Biochemist: Which surface of the target, a spore coat protein U domain-containing protein from Leucothrix, does this 89-residue minibinder cover?

Target: MNKFSPIFASAAFVVLTGSAFAATDTKTIDIEVIQGTYAELTGSAVDGNVNNINMDDITASNSTSLGTLGVNSNGSNCSIEFSTLNNYRFNHESSGATLKTYFLSYLGTNVYSNVDANSNMALDSCATNASALTITPSGDTLATIEAGTYKDTVTITLTAE

Starting binder: SENIQILLIRIKIRKTEDNPDAADRFRREFERRLRGLGLADVELKEEDLGDSSIFTLRVELRNVSQAELVRIFEQIVEIIEEVQEEIRQ

Predicted starting complex, target first:
């Protein structure tokens, strides 16, 4: 019983959409640990707003901002995990058609996973200023894109020891 | 003085009764195809979970443009998908 382990993880949801007027909802859960390690995700990327991406940016492979993401913990050995519902792809909500993969970028690291193997990156600091979280699609040809709303959901988990 | 970009990619390969050496086949072919891209700083690690393996690919790119980063990413994803299809036989 005298071993220390990661005591606290904070999870936040970022909802991404690739349609002209589709809206999605993003929720943030703040989790506090009493008498122990505190870990919090901050910034506009995790404040519960829906992030919309222009289809022009999809087809041009333009990097776009999802807002800012910050880390605040009094712990050590912090890491951040990115996972997505549709494995780094936007799925058409009605037909199941998919767009090409994208990757996420945070603090100079570009992450991708083809399944729920979770992209886990170690952080140099457990307290960072809010920094851009960006998304970069690999580029779909406009003429091949079925009209409609495409969605993915990003789950961000901070672990601190 | 250099601008350094990191690509960090995780790949899960399932092993089945029909394909118990799927991870070894994936690693061999993926490494071969990946070398064909001519990338200087590549590290591939494997965690064997028994019924699957998880590969962690780390690519360090120096002084690449955004367009080149996207191109390299797309090439790597294409290789992953093609190799996975080849070993699914």
């Amino acid at each position: 019983m005298n071993k220390f382990s990661p005591i606290f993880a904070s999870a936040a949801f970022v909802v991404l959409t690739g349609s002209a007027f589709a809206a999605t909802d993003t929720k943030t859960i703040d989790i506090e640990v009493i008498q122990g390690t505190y870990a919090e995700l901050t910034g506009s990327a995790v404040d519960g707003n829906v992030n919309n991406i222009n289809m022009d940016d999809i087809t041009a492979s333009n990097s776009t901002s999802l807002g800012t993401l910050g880390v605040n913990s009094n712990g050590s050995n912090c890491s951040i995990e990115f996972s997505t519902l549709n494995n780094y792809r936007f799925n058409h909500e009605s037909s199941g058609a998919t767009l090409k993969t994208y990757f996420l970028s945070y603090l100079g690291t570009n992450v991708y996973s083809n399944v729920d193997a979770n992209s886990n990156m170690a952080l140099d600091s457990c307290a960072t200023n809010a920094s851009a979280l960006t998304i970069t699609p690999s580029g779909d040809t406009l003429a091949t894109i079925e009209a409609g709303t495409y969605k993915d959901t990003v789950t961000i988990t901070l672990t601190a020891e | 003085s250099e601008n350094i970009q990191i690509l960090l990619i995780r790949i899960k390969i399932r092993k089945t009764e029909d394909n118990p050496d799927a991870a070894d086949r994936f690693r061999r072919e993926f490494e071969r195809r990946l070398r064909g891209l001519g990338l200087a700083d590549v590290e591939l690690k494997e965690e064997d979970l028994g019924d699957s393996s998880i590969f962690t690919l780390r690519v360090e790119l120096r002084n690449v443009s955004q367009a080149e980063l996207v191109r390299i990413f797309e090439q790597i994803v294409e290789i992953i998908e093609e190799v996975q299809e080849e070993i699914r036989q």

Structural biologist: An exposed strand and its surroundings. The binder's first strand pairs with the target's backbone around N110 and Y112, while its second helix covers the target's F103 and nearby loops. All structures and outcomes here are computed predictions, not measurements.

Biochemist: Each step alters the parent, the best binder so far. What does L7Y/I9Y/L69S/F73L do?

Structural biologist: On the first strand, L7 grazes target N110 and I9 meets Y112. On the helix, L69 touches target F103, and F73 covers T101, Y102, F103, Y112 and S138. Predicted binding is far weaker, with no reliable pose. Shrinking both helix residues may leave the aromatic patch poorly covered.

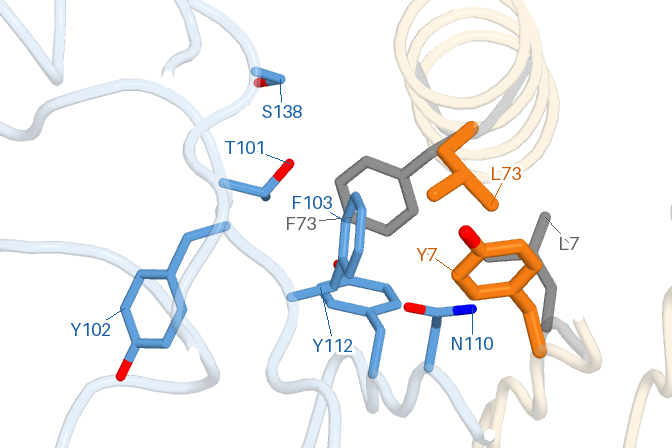
F73L and L7Y on the parent's pose near target F103, N110 and Y112, with old side chains gray, new ones orange and target residues blue. Here and below, any dashes link polar atoms that lie close in one sampled model; a bond that most other predictions lack is treated as absent in the text.

Biochemist: And Q5M/I11M/E74L?

Structural biologist: Q5 hydrogen-bonds to target N110, I11 touches N114, and E74 forms a salt bridge with K100 while touching S138. Predicted affinity decreases. M11 and L74 keep the packing and binder V77 reaches target T101, but the hydrogen bond and salt bridge disappear, which probably explains the loss.

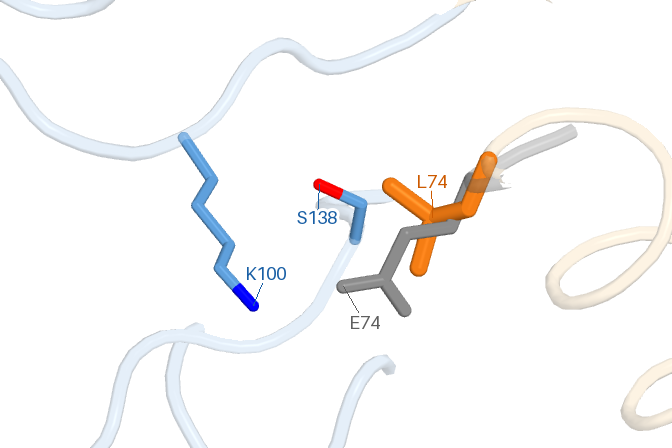
E74L beside target K100 and S138.

Biochemist: What about L7K/I9L/K12I?

Structural biologist: L7 and I9 lie by target N110 and Y112, while K12 hydrogen-bonds to N114 through its backbone and touches V115. This variant is predicted to bind much more weakly. Its placement is uncertain, though a charge at 7 may suit the nearby target F103 poorly.

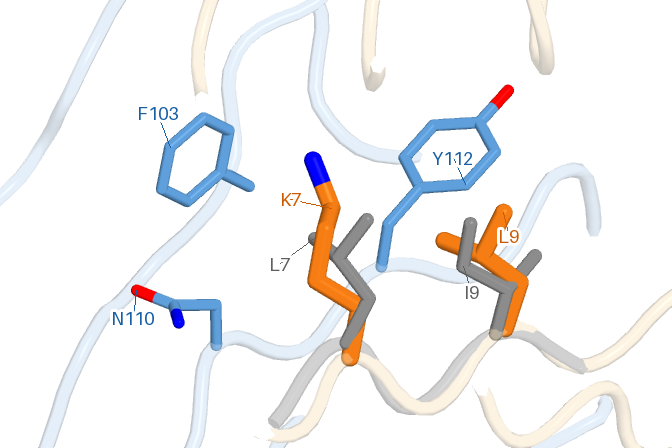
L7K and I9L on the parent's pose, near target F103, N110 and Y112.

Biochemist: How does I6N/R10Q/Q66S/V77Q fare?

Structural biologist: I6 pairs with the target backbone at G108 and N110, and R10 at Y112 and N114. Q66 hydrogen-bonds to target T136, and V77 touches Y112. Predicted affinity falls sharply, and no dependable complex emerges. Making 6 and 77 polar may sacrifice hydrophobic packing.

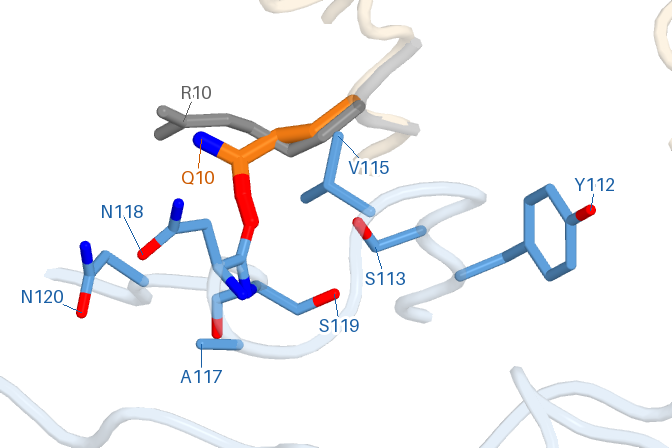
R10Q near target Y112, S113 and N120.

Biochemist: What happens with L7I/L8V/F73L/E81I?

Structural biologist: L7 skims target N110, L8 rests on T109, V111 and M121, F73 covers the aromatic patch, and E81 pairs with R89. Predicted binding is much weaker, leaving the pose unresolved. Smaller side chains at 8 and 73 and the lost charge pair could all contribute.

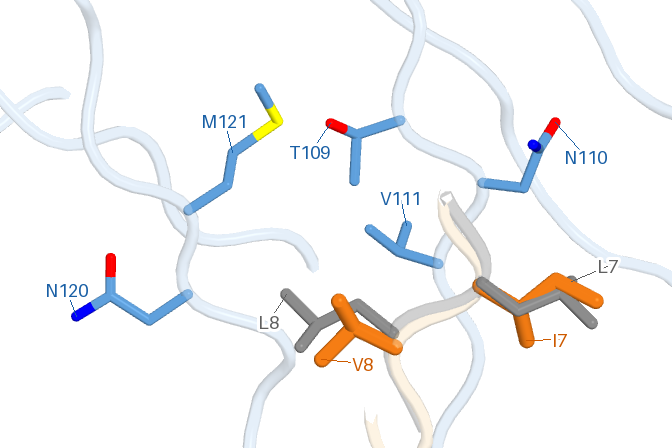
L8V and L7I on the parent's pose, near target N110, V111 and M121.

Biochemist: And L8M/I9D/V77E/E81D?

Structural biologist: L8 lies along the target strand, I9 and V77 both touch target Y112, and E81 bridges to R89. Predicted affinity drops steeply, without a trustworthy pose. Placing two carboxylates against the tyrosine ring is plausibly costly.

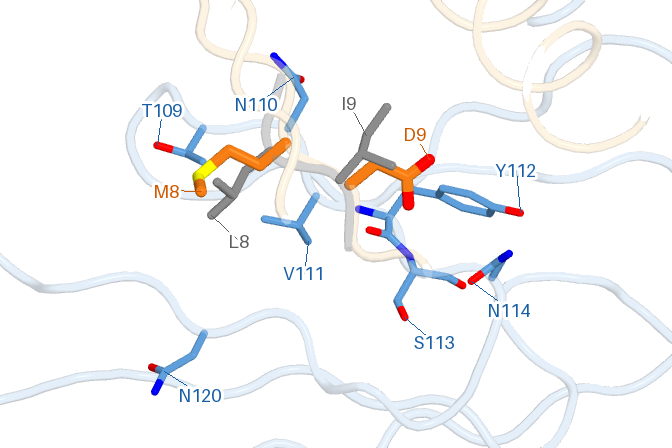
L8M and I9D on the parent's pose, near target V111 and Y112.

Biochemist: What comes of L7F/L8M/Q66K?

Structural biologist: L7 only brushes target N110, L8 contacts T109, V111 and M121, and Q66 hydrogen-bonds to T136. Predicted binding is stronger, so this becomes the parent. F7 packs against target F103 and N110, M8 keeps the backbone pairing and T109 contact, and K66 just reaches S63. The added aromatic contact is a likely benefit, though its effect isn't isolated.

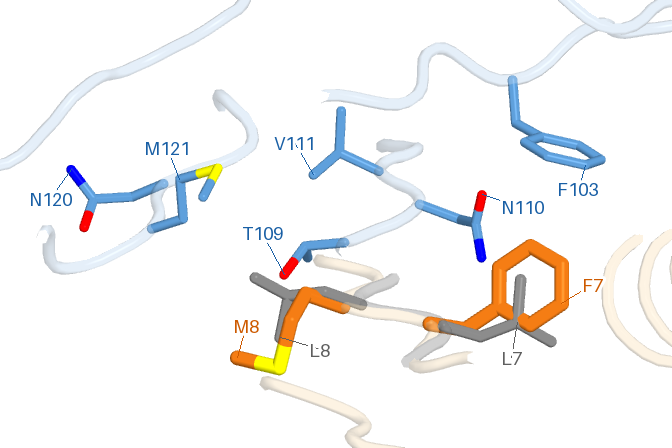
L8M and L7F near target F103, T109 and N110.

Biochemist: From there, what does F7N/M8F/L69V do?

Structural biologist: F7 and L69 share target F103, and M8 touches T109. The variant is predicted to bind far more weakly. No convincing pose remains, perhaps because two of F103's partners shrink together.

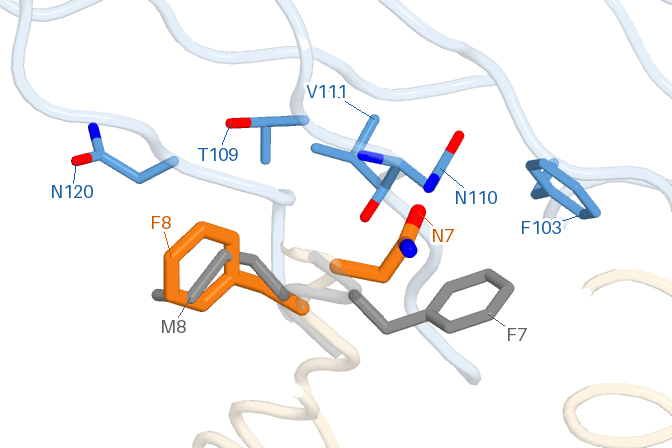
M8F and F7N on the parent's pose, near target F103, T109 and N110.

Biochemist: How about R10H/E74A/V77N/E81I?

Structural biologist: R10's side chain lies on target A117 and N118, V77 touches Y112, and E74 and E81 pair with K100 and R89. There is a large decrease in predicted affinity. The pose is uncertain, but removing both salt bridges is a reasonable suspect.

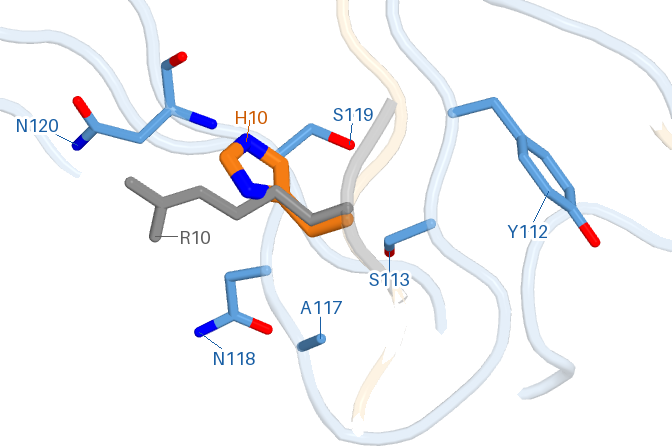
R10H on the parent's pose, near target A117 and N118.

Biochemist: And F7L/M8L/E78R?

Structural biologist: F7 meets target F103 and N110, M8 meets T109, and helix residue E78 has no consistent partner. Predicted binding is much weaker. The binder shifts, L7 loses target F103, L8 touches V111, and R78 still has no partner. That fits a role for F7, although the other replacements may matter too.

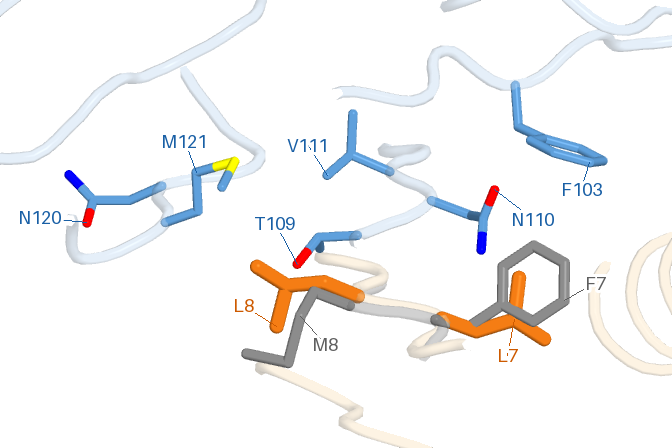
M8L and F7L near target F103, N110 and V111.

Biochemist: What about M8F/I11M/F73I/E74Y?

Structural biologist: M8 touches target T109, I11 touches N114, F73 spans the aromatic patch, and E74 pairs with K100. Predicted affinity decreases greatly, and the binder cannot be placed reliably. Losing the ring at 73 and the charge at 74 may be responsible.

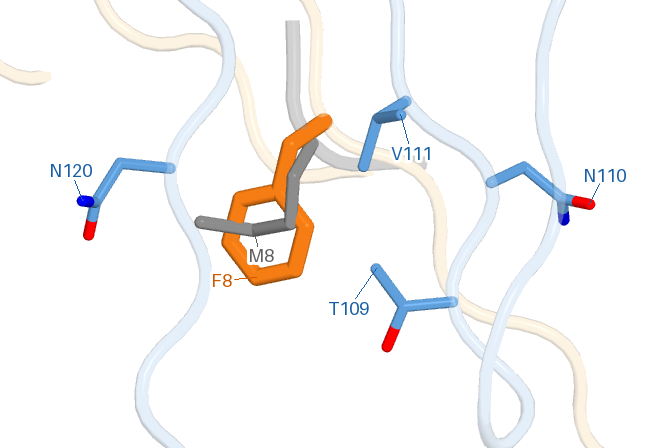
M8F on the parent's pose, near target T109 and V111.

Biochemist: How does R10K/E74K/I80V/E81Q turn out?

Structural biologist: R10 rests on target A117 and N118, I80 grazes Y112 and N114, and the two glutamates pair with K100 and R89. This design is predicted to bind much more weakly, with no settled pose. Neither salt bridge can form, and K74 might repel target K100.

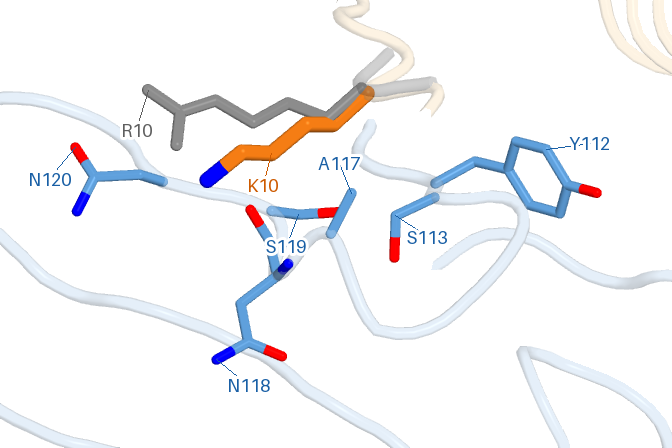
R10K on the parent's pose, near target A117 and N118.

Biochemist: And F73Y/E74N/V77I?

Structural biologist: F73 covers target T101, Y102, F103 and Y112, E74 contacts K100 and S138, and V77 touches Y112. Predicted binding is far weaker. Yet Y73 hydrogen-bonds to target T101 and the Y102 backbone, N74 hydrogen-bonds to S138, and I77 keeps Y112. These new bonds may not repay the lost salt bridge and the cost of stripping water from a hydroxyl.

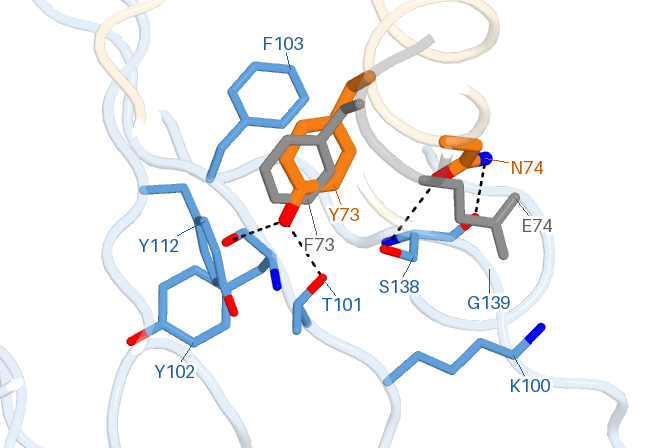
F73Y and E74N near target K100, T101, Y102 and S138.

Biochemist: What does S1D/R10Q/E60K/I87V do?

Structural biologist: Only R10 has steady contacts, pairing with the target backbone and lying on A117 and N118. Predicted affinity increases, and this becomes the parent. Q10 keeps the pairing and hydrogen-bonds to the backbone of target N120. Binder M8 trades target T109 for S119, and K12 gains A117. The new bond may help, but the three replacements without contacts could too. R10Q was also in an earlier losing set, so context matters.

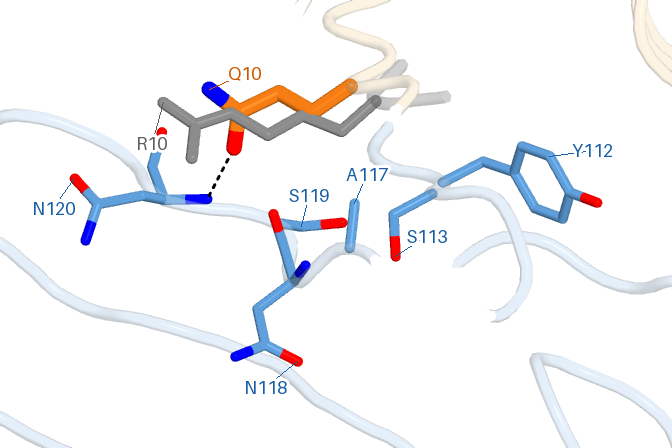
R10Q near target A117, N118 and N120.

Biochemist: How about I6Y/M8W/I9Y/R14H?

Structural biologist: I6 pairs with target N110, M8 touches S119 and M121, I9 meets Y112, and R14 forms a salt bridge with D116. Predicted binding is much weaker, and the pose is in doubt. Three large rings may crowd the paired strands, and histidine probably loses the charge pair.

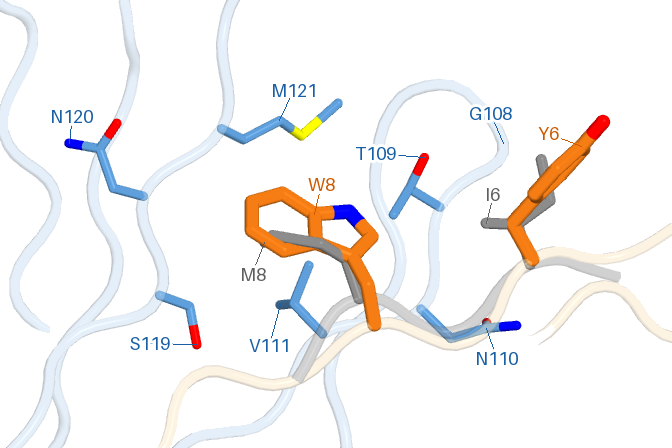
M8W and I6Y on the parent's pose, near target N110, S119 and M121.

Biochemist: And Q5N/I11M/K12Y/E74K?

Structural biologist: Q5 hydrogen-bonds to target N110, I11 touches N114, K12 lies against D116 and A117, and E74 pairs with K100. Predicted affinity falls a long way, with no credible pose. Reversing the charge opposite target K100 is again a possible cause.

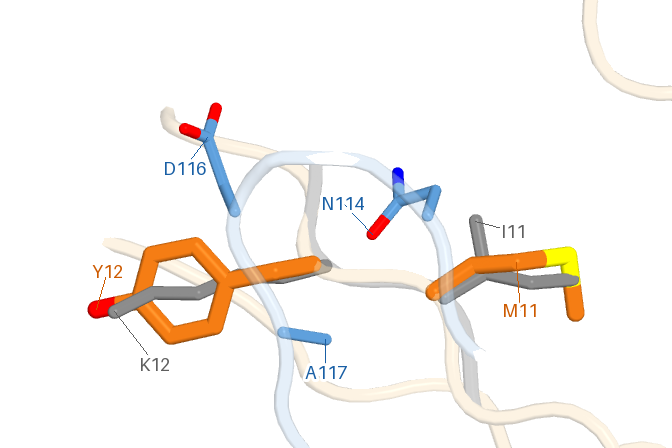
K12Y and I11M on the parent's pose, near target N114, D116 and A117.

Biochemist: Which design is best overall?

Structural biologist: The one carrying L7F/L8M/Q66K and S1D/R10Q/E60K/I87V. It is predicted to bind far more tightly than the start, with a confidently modelled interface.

Final binder: DENIQIFMIQIKIRKTEDNPDAADRFRREFERRLRGLGLADVELKEEDLGDSSIFTLRVKLRNVSKAELVRIFEQIVEIIEEVQEEVRQ

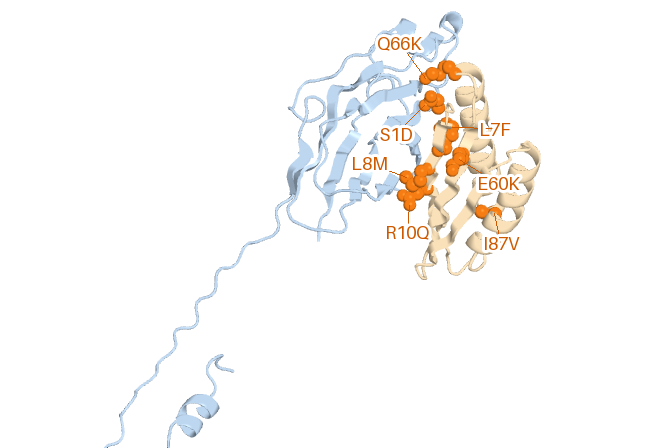
The whole final complex, with the target pale blue, the binder pale orange and side chains that differ from the start as orange spheres.

Biochemist: So what does this target want from a binder?

Structural biologist: The predictions favor a strand whose positions 6, 8, 10 and 12 make backbone hydrogen bonds to target N110, Y112 and N114. Flexible methionine suits 8, and glutamine at 10 reaches the target's N120 backbone. Hydrophobic side chains cover the target's aromatic patch: F7 and L69 on F103, I9 and V77 on Y112, and F73 on both. Around that core, binder E74, E81 and R14 complement target K100, R89 and D116.

They disfavor rings at 8, charged or polar residues at 9 and 77, replacing either phenylalanine, and giving up the glutamates at 74 and 81. Because the replacements came in groups, these are patterns rather than proven effects of single residues.